# A nanobody interface on a *Micromonospora* flavin reductase

Arginine is the signature residue of this site on a flavin reductase from *Micromonospora*. Its long, positively charged side chain recurs in both helices and loops, among aromatic and aliphatic neighbors. The binder is a 124-residue nanobody, whose variable loops are CDR1, CDR2 and CDR3.

Target sequence, possibly a single domain: MADAVIHAPTRPTWLCRACGSPWPCLTRKRQLKVLFQCDAVRMRRHLVRYLADASADLGESSTRQLTERLLGWCDRPLPRPP

Starting nanobody: EVQLVESGGGLVQPGGSLRLSCAASGRLSGIILMGWYRQAPGKGRELVAGIDVEEDGRGYADSVKGRFTISRDNAKNTLYLQMNSLRPEDTAVYYCAFEESGGPSTDHAFYDYWGQGTLVTVSS

The predicted pose of the binder on its target:
Amino acid sequence: MADAVIHAPTRPTWLCRACGSPWPCLTRKRQLKVLFQCDAVRMRRHLVRYLADASADLGESSTRQLTERLLGWCDRPLPRPP
Amino acid sequence: EVQLVESGGGLVQPGGSLRLSCAASGRLSGIILMGWYRQAPGKGRELVAGIDVEEDGRGYADSVKGRFTISRDNAKNTLYLQMNSLRPEDTAVYYCAFEESGGPSTDHAFYDYWGQGTLVTVSS
């Protein structure tokens, strides 16, 4: 139960364990924006650690799309929480 | 492998202060993120403050900036949350959590460890 609060990716699907959305989900993005004070460079450095595993799990033909998915949001504002 | 125990919660008047502690034990070498979360009645658990261990960066939710300070003591393996200027809306159970970078044999990309929580009540 406690581990469901951190929205971690399941492998090999890379869906969020807590909410089922493609990881990183909106909740995790909000958490990372808090943790890194919206510093896109530091968030990308943190997230790039997962890129190789995600690419291997999901297939190399999706690497550009996966890079955009994992890293592309870091310098954009997120929707306000409900 | 990692065990976390929170302490320092209690009843405090608005405007008061509390310091929460999170004592960590076990193998901490793989821990990359540390954080304090809180869960108010009827709400989900939200991240309040965190530390990026690799770059020693600190981050805070907008609702607590300027009032809360996260810190750690590496010699004691203890994470702290100094809470000043407390408000009734800060009333919640506070949890510490550590994130370990994941290994290849897990069904998750990373592991997370949690304490049992410590209750903070801010009431006049």
């Amino acid at each position: 139960m406690a581990d469901a609060v951190i929205h971690a990716p399941t492998r090999p699907t890379w869906l969020c364990r807590a909410c089922g959305s493609p990881w990183p989900c909106l909740t995790r993005k909000r958490q990372l924006k808090v943790l890194f004070q919206c510093d896109a460079v530091r968030m990308r450095r943190h997230l790039v650690r997962y890129l190789a595993d995600a690419s291997a799990d999901l297939g190399e033909s999706s690497t550009r799309q996966l890079t955009e998915r994992l890293l592309g949001w870091c310098d954009r504002p997120l929707p306000r929480p409900p | 492998e990692v065990q976390l125990v929170e302490s320092g919660g209690g009843l405090v008047q608005p405007g008061g202060s509390l310091r929460l502690s999170c004592a960590a034990s076990g193998r901490l070498s793989g821990i990359i993120l540390m954080g304090w979360y809180r869960q108010a009645p009827g709400k989900g658990r939200e991240l309040v403050a965190g530390i990026d261990v690799e770059e020693d960066g600190r981050g805070y939710a907008d609702s607590v900036k300027g009032r809360f300070t996260i810190s750690r003591d590496n010699a004691k393996n203890t994470l702290y949350l100094q809470m000043n200027s407390l408000r009734p809306e800060d009333t919640a159970v506070y949890y510490c959590a550590f994130e370990e970078s994941g290994g290849p044999s897990t069904d998750h990309a990373f592991y997370d460890y949690w304490g049992q929580g410590t209750l903070v009540t801010v009431s006049s």

Every structure and outcome here comes from computation, and no affinity has been measured. Numbering runs sequentially along each chain, not by an antibody convention. All replacements are in the binder, and each design is built on and compared with the working design, the best so far.

## CDR2 and its neighbors

The first design replaces M with W at position 34 and R with F at position 58. Predicted binding is far weaker. Both original residues graze the target's L35, and R58 also brushes Q37. The variant has no reliable pose, so whether the aromatic rings crowd this edge remains uncertain.

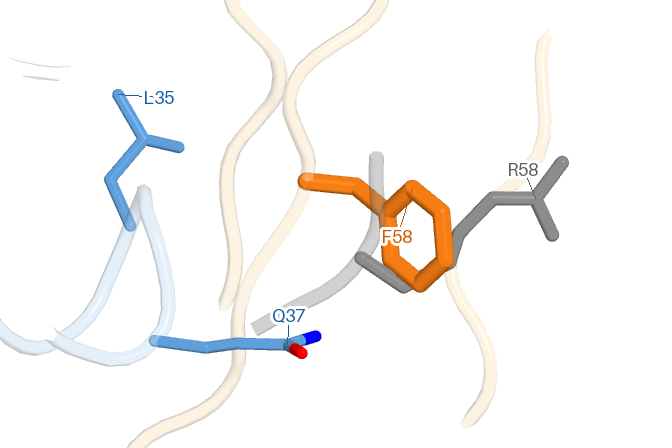
R to F at position 58 beside target L35 and Q37, with the old side chain gray, the new one orange and target residues blue. Only one of the repeated predictions is pictured each time, with dashes for its possible hydrogen bonds; only those that persist from model to model count as bonds in the text.

The next design combines M to F at position 34, G to A at position 50, G to F at position 57 and A to S at position 97. It is predicted to impair binding severely. The originals only skim the target: M34 and G50 at L35, G57 at R42, and A97 at I6. No dependable complex emerges. Filling glycine positions may cost space or backbone freedom.

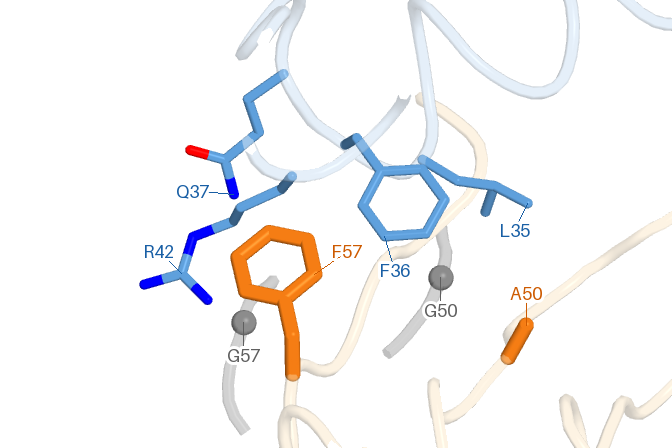
G to F at position 57 and G to A at position 50, with target L35, F36, Q37 and R42.

With I to F at position 32, D to G at position 52, E to Q at position 99 and P to N at position 104, the nanobody is expected to be a much weaker binder. In the working design, I32 rests on target R49, while D52 and E99 form salt bridges with target R42 and R28. Neutralizing those acids plausibly contributes, although the variant cannot be placed with confidence.

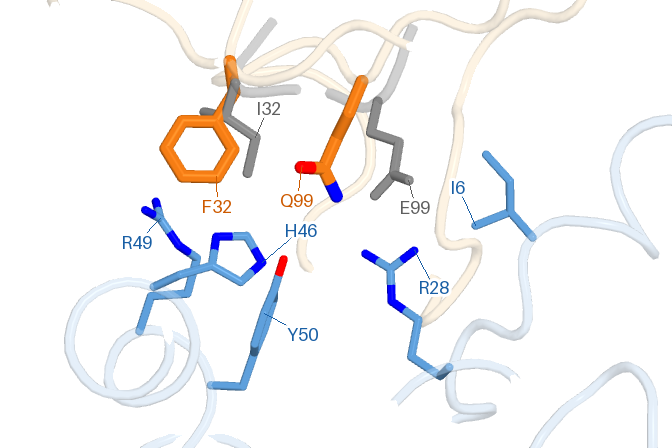
I to F at position 32 and E to Q at position 99, overlaid on the earlier pose near target I6, R28 and R49.

Replacing G with I at position 50, D with E at position 52, D with N at position 107 and A with L at position 109 is computed to be highly unfavorable. Binder D107 and A109 make backbone hydrogen bonds to target R11 and P9, and A109 nestles against P9, W14 and Y50. Leucine may be too large there, but no trustworthy pose is available to show it.

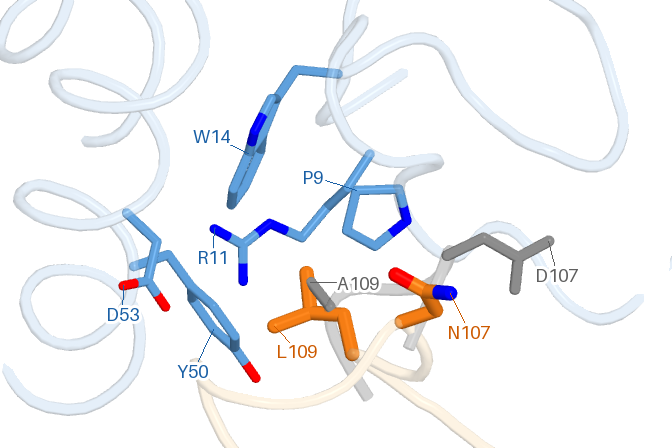
A to L at position 109 and D to N at position 107, with target P9, R11, W14 and Y50.

E to L at position 55, together with G to V at position 59, is predicted to diminish binding sharply. Binder E55 pairs with target R42 and R45, a charge interaction leucine cannot supply. G59 lies lightly against target V34, L35 and Q37, where a branched side chain may not fit. The pose is uncertain, and either replacement could be responsible.

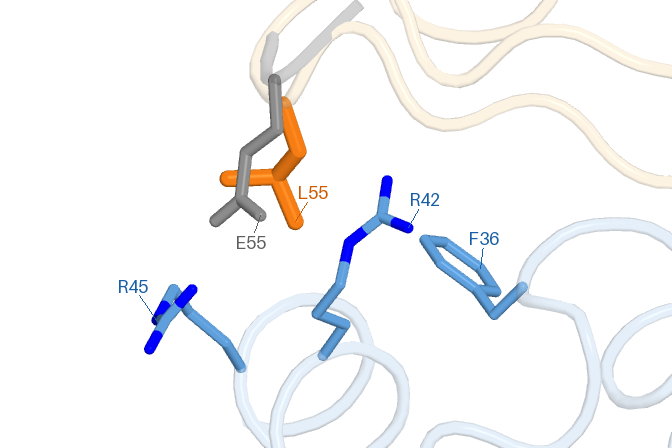
E to L at position 55, overlaid on the earlier pose beside target F36, R42 and R45.

## CDR3 and the target's N-terminal loop

For G to W at position 57 with F to L at position 110, predicted binding is much weaker. The tryptophan hydrogen-bonds to the backbone of target L35 and lies against F36, Q37 and R42. However, F110 had filled a largely hydrophobic patch of target I6, A8, P9, W23, R28 and Y50, whereas leucine rests only on R17. The pose shifts, and binder D52 loses its salt bridge with R42. New local contacts apparently cannot repay the wider disruption.

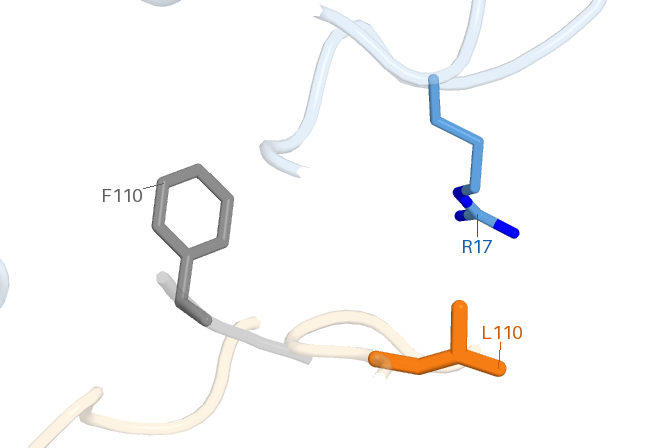
F to L at position 110 beside target R17, with the old binder overlaid on the new pose.

Another design carries L to G at position 33, I to F at position 51, G to R at position 59 and P to L at position 104. It is expected to bind far more weakly. Glycine removes the side chain that covered target F36 and H46, while the other replacements add bulk at glancing contacts near L35 and R11. No convincing pose remains to distinguish these effects.

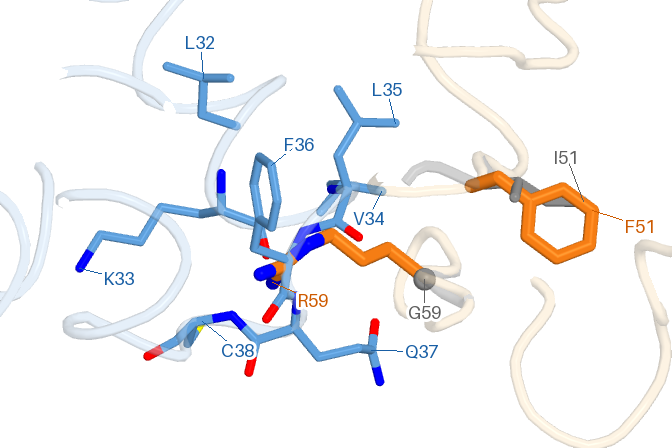
G to R at position 59 and I to F at position 51, overlaid on the earlier pose along target V34, L35, F36 and Q37.

Pairing E to D at position 99 with D to W at position 107 is predicted to impair binding greatly. The shorter acid keeps its salt bridge with target R28 but no longer reaches I6. Tryptophan trades the backbone hydrogen bond to R11 for packing against target P9, R11, W14 and Y50. Binder A109 loses its packing on P9 and W14, suggesting that the ring displaces an existing fit.

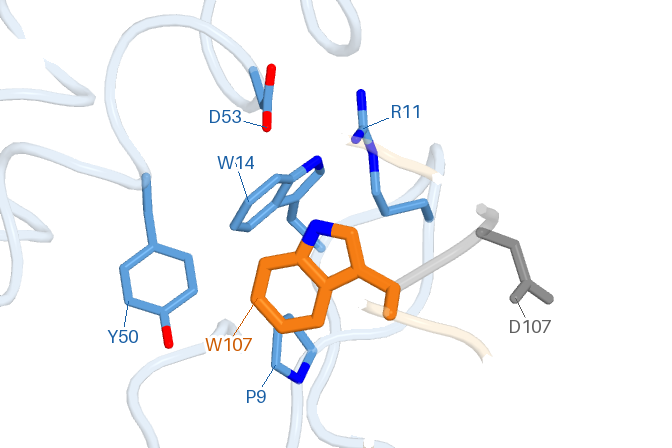
D to W at position 107 among target P9, R11, W14 and Y50, with the old binder overlaid on the new pose.

G to K at position 59 and A to E at position 109 are computed to be strongly unfavorable together. Both put long, charged side chains in place of very small residues. Glutamate seems poorly suited to alanine's niche among target P9, W14 and Y50, though the modelled complex is too uncertain to confirm this.

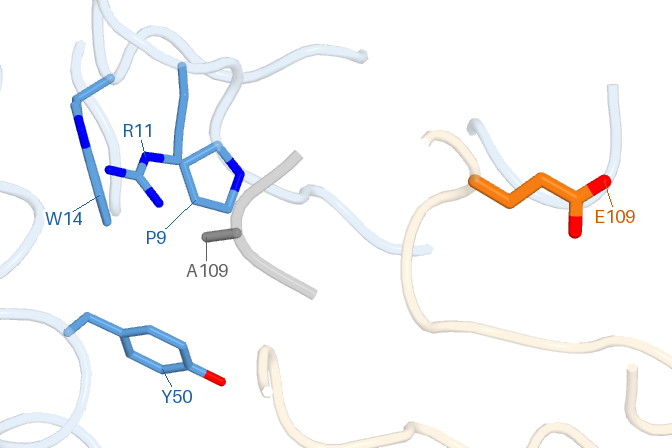
A to E at position 109, overlaid on the earlier pose near target P9, W14 and Y50.

## The helix bearing R42, R45 and R49

Replacing E with D at position 55 and S with G at position 105 is predicted to improve binding. Aspartate preserves the salt bridges with target R42 and R45, and neither residue at 105 makes steady contact. Binder Y37 gains packing on target V5, while A109 loses W14 and Y50 and F110 loses W23. These contacts do not clearly explain the gain. Both replacements enter the working design.

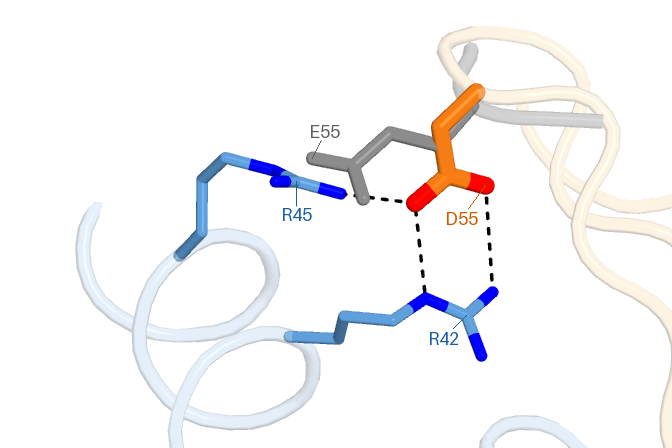
E to D at position 55 facing target R42 and R45.

The following design has I to T at position 32, G to P at position 59, E to T at position 99 and G to R at position 105. Predicted binding is far weaker, and no pose is credible. Threonine at 99 cannot form the salt bridge with target R28, and proline constrains the backbone beside V34 and L35. Either could contribute.

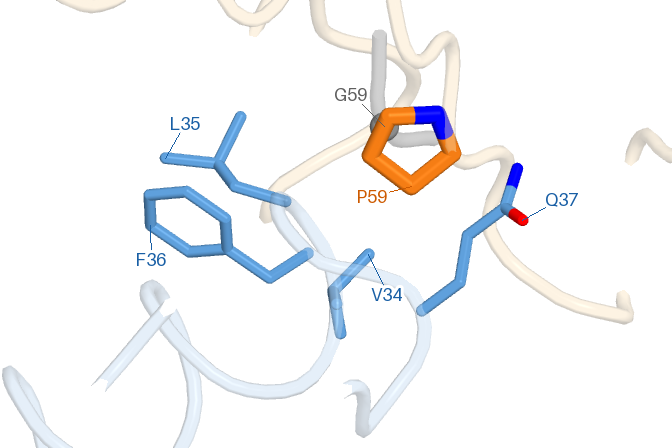
G to P at position 59 beside target V34, L35, F36 and Q37.

L to H at position 33, with G to S at position 105, is predicted to diminish binding. Histidine retains contact with target F36 and H46 and adds L35, and the restored serine makes no lasting contact. Target R49, however, loses both the packing of binder I32 and its salt bridge with E54. A polar ring at 33 may seat the neighboring residues less well, but the serine's effect cannot be separated.

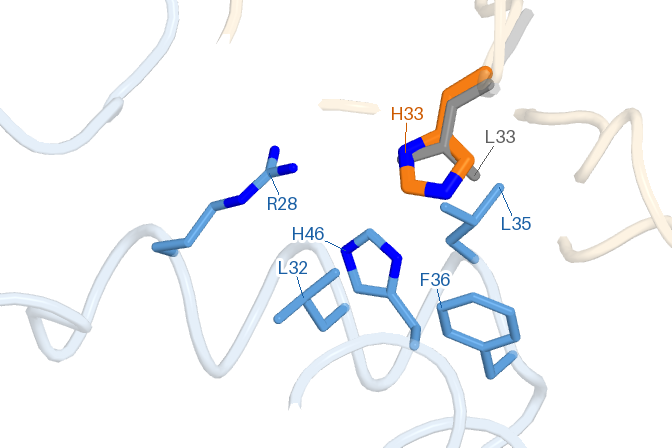
L to H at position 33 among target L35, F36 and H46.

With I to V at position 32, L to I at position 33, S to Y at position 101 and T to R at position 106, predicted binding is stronger. Valine stays on target R49, and isoleucine keeps H46 while exchanging F36 for L35. Where serine only grazed target R49 and Y50, tyrosine lies against both and hydrogen-bonds to D53. Binder R106 has no steady partner, but H108 gains a backbone hydrogen bond to target R11. The tyrosine's ring and hydroxyl offer an appealing explanation, although it is not tested alone. All four replacements join the working design.

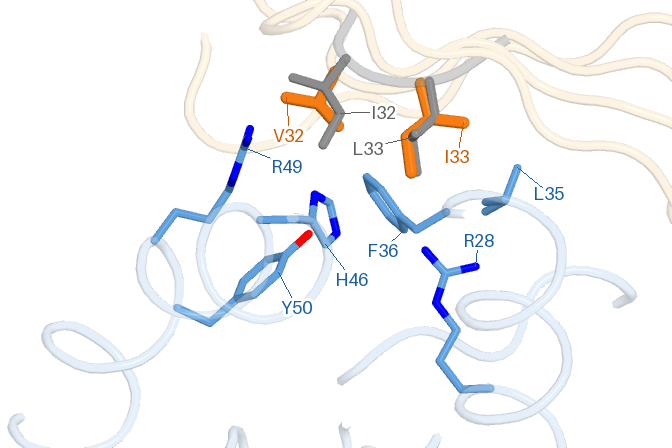
L to I at position 33 and I to V at position 32, with target L35, F36, H46 and R49.

## Polar contacts across CDR2 and CDR3

Combining G to S at position 57, E to Y at position 99, Y to D at position 101 and D to S at position 107 is expected to give a much weaker binder. The acid paired with target R28 disappears. Aspartate at 101 also removes the ring from target R49 and Y50 and could repel D53. Without a reliable pose, these remain inferences.

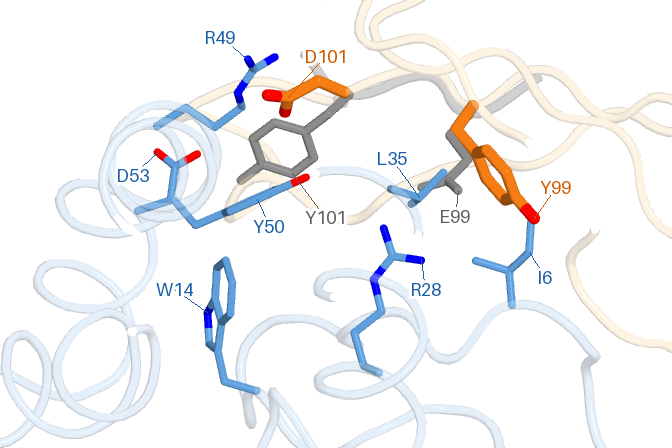
Y to D at position 101 and E to Y at position 99, overlaid on the earlier pose near target R28, R49, Y50 and D53.

E to A at position 54, R to M at position 58, G to K at position 59 and F to G at position 110 are predicted to impair binding heavily. Alanine cannot pair with target R49, and glycine abandons the ring's packing, now on target I6, A8 and R17. Lysine may also crowd the L35 edge. The variant finds no dependable placement.

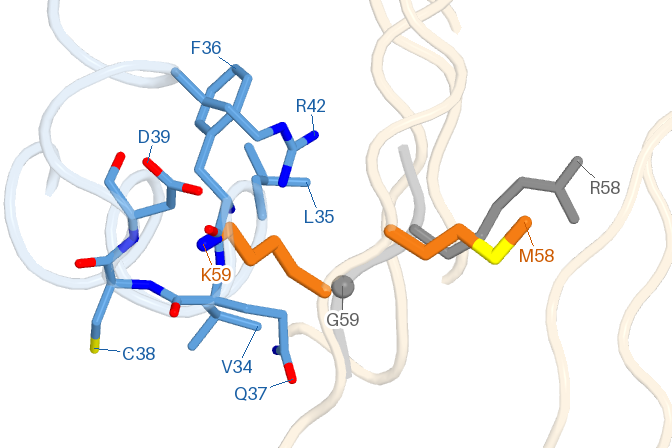
G to K at position 59 and R to M at position 58, overlaid on the earlier pose near target V34, L35, Q37 and R42.

A design with D to Q at position 52, G to K at position 59, Y to H at position 101 and D to N at position 112 is computed to be very unfavorable. Binder D52, by now resting on target F36, loses its charge, as does D112, the salt-bridge partner of target R17. Histidine has less reach toward D53 than tyrosine. The pose is unresolved, so no single cause stands out.

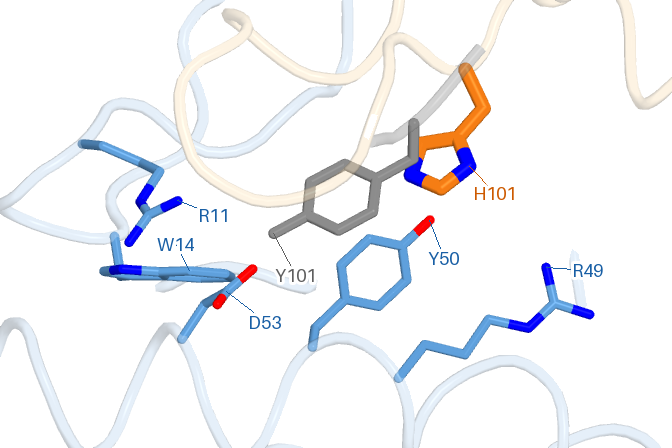
Y to H at position 101 near target R49, Y50 and D53.

G to L at position 50 with R to E at position 58 is predicted to diminish binding greatly. Both residues engage the target more than their predecessors: leucine presses on L35, and E58 makes a backbone hydrogen bond to Q37. Yet binder L47 loses target L35, V32 loses R49 and Y37 loses I6. Leucine may wedge apart surfaces that glycine lets meet.

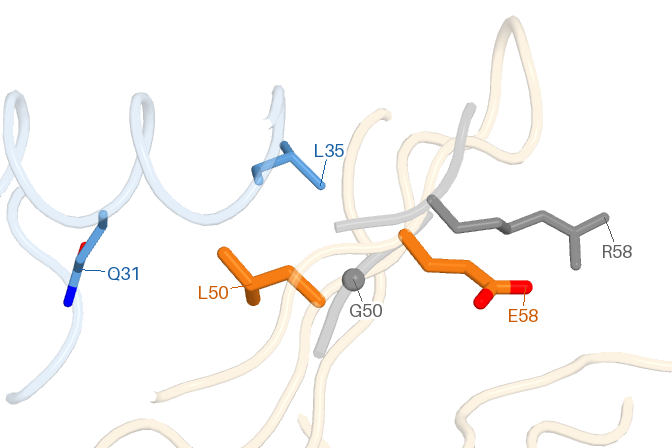
R to E at position 58 and G to L at position 50, with target Q31 and L35.

V to T at position 32, E to I at position 54, D to E at position 55 and H to G at position 108 leave predicted binding about the same. Positions 32 and 54 release target R49, while E55 keeps the salt bridges with R42 and R45. Glycine loses histidine's hydrogen bond to target D53 but preserves the backbone bond to R11. The lost contacts may be dispensable or offset by other effects. The working design is retained.

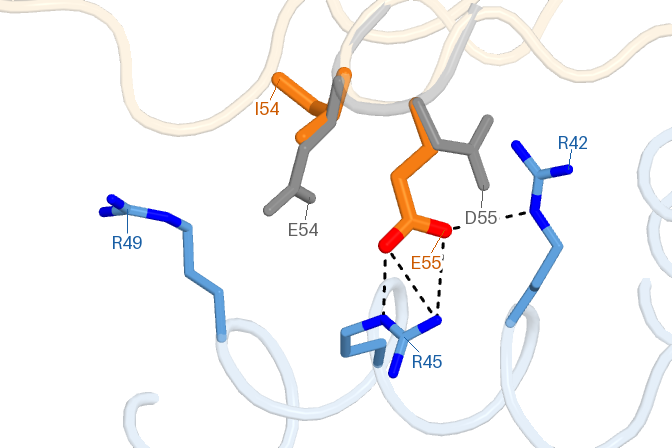
D to E at position 55 and E to I at position 54, with target R42, R45 and R49.

## The assembled interface

The best design carries V32, I33, D55, Y101, G105 and R106. It has a confidently modelled interface and is expected to be a far stronger binder than the starting nanobody.

Final nanobody: EVQLVESGGGLVQPGGSLRLSCAASGRLSGIVIMGWYRQAPGKGRELVAGIDVEDDGRGYADSVKGRFTISRDNAKNTLYLQMNSLRPEDTAVYYCAFEEYGGPGRDHAFYDYWGQGTLVTVSS

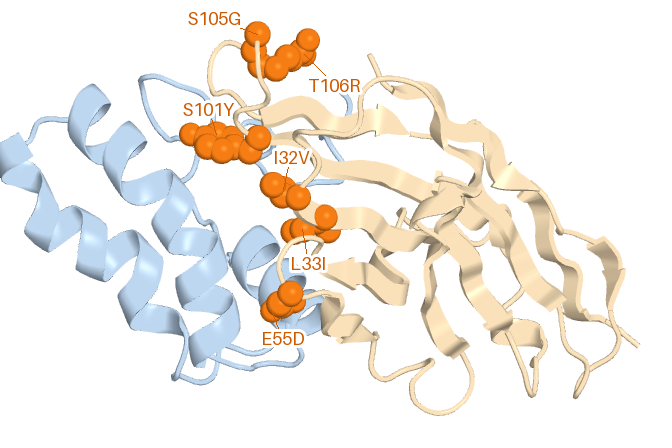
The whole final complex, with the target pale blue, the binder pale orange and side chains that differ from the start as orange spheres.

The predictions favor acids facing the target's arginines: D or E at binder position 55 for R42 and R45, E99 for R28, and D112 for R17. The salt bridge from binder E54 to R49 appears less essential.

They also favor hydrophobic cover. Binder Y37, F110 and W114 meet the target's V5 and I6 region, and L47 meets Q31, V34 and L35. Aliphatic residues at binder positions 32 and 33 suit target R49, H46 and L35, while Y101 spans R49, Y50 and D53. At position 108, the backbone bond to target R11 seems to matter more than the side chain.

The replacements to avoid are those that enlarge the binder's glycines at 50, 57 and 59, put bulk or charge at A109, shrink F110, or remove the charge from D52 or E99. Each appears only alongside other replacements, so these cautions are inferences. Across the site, the predictions favor new contacts that leave the existing fit largely intact.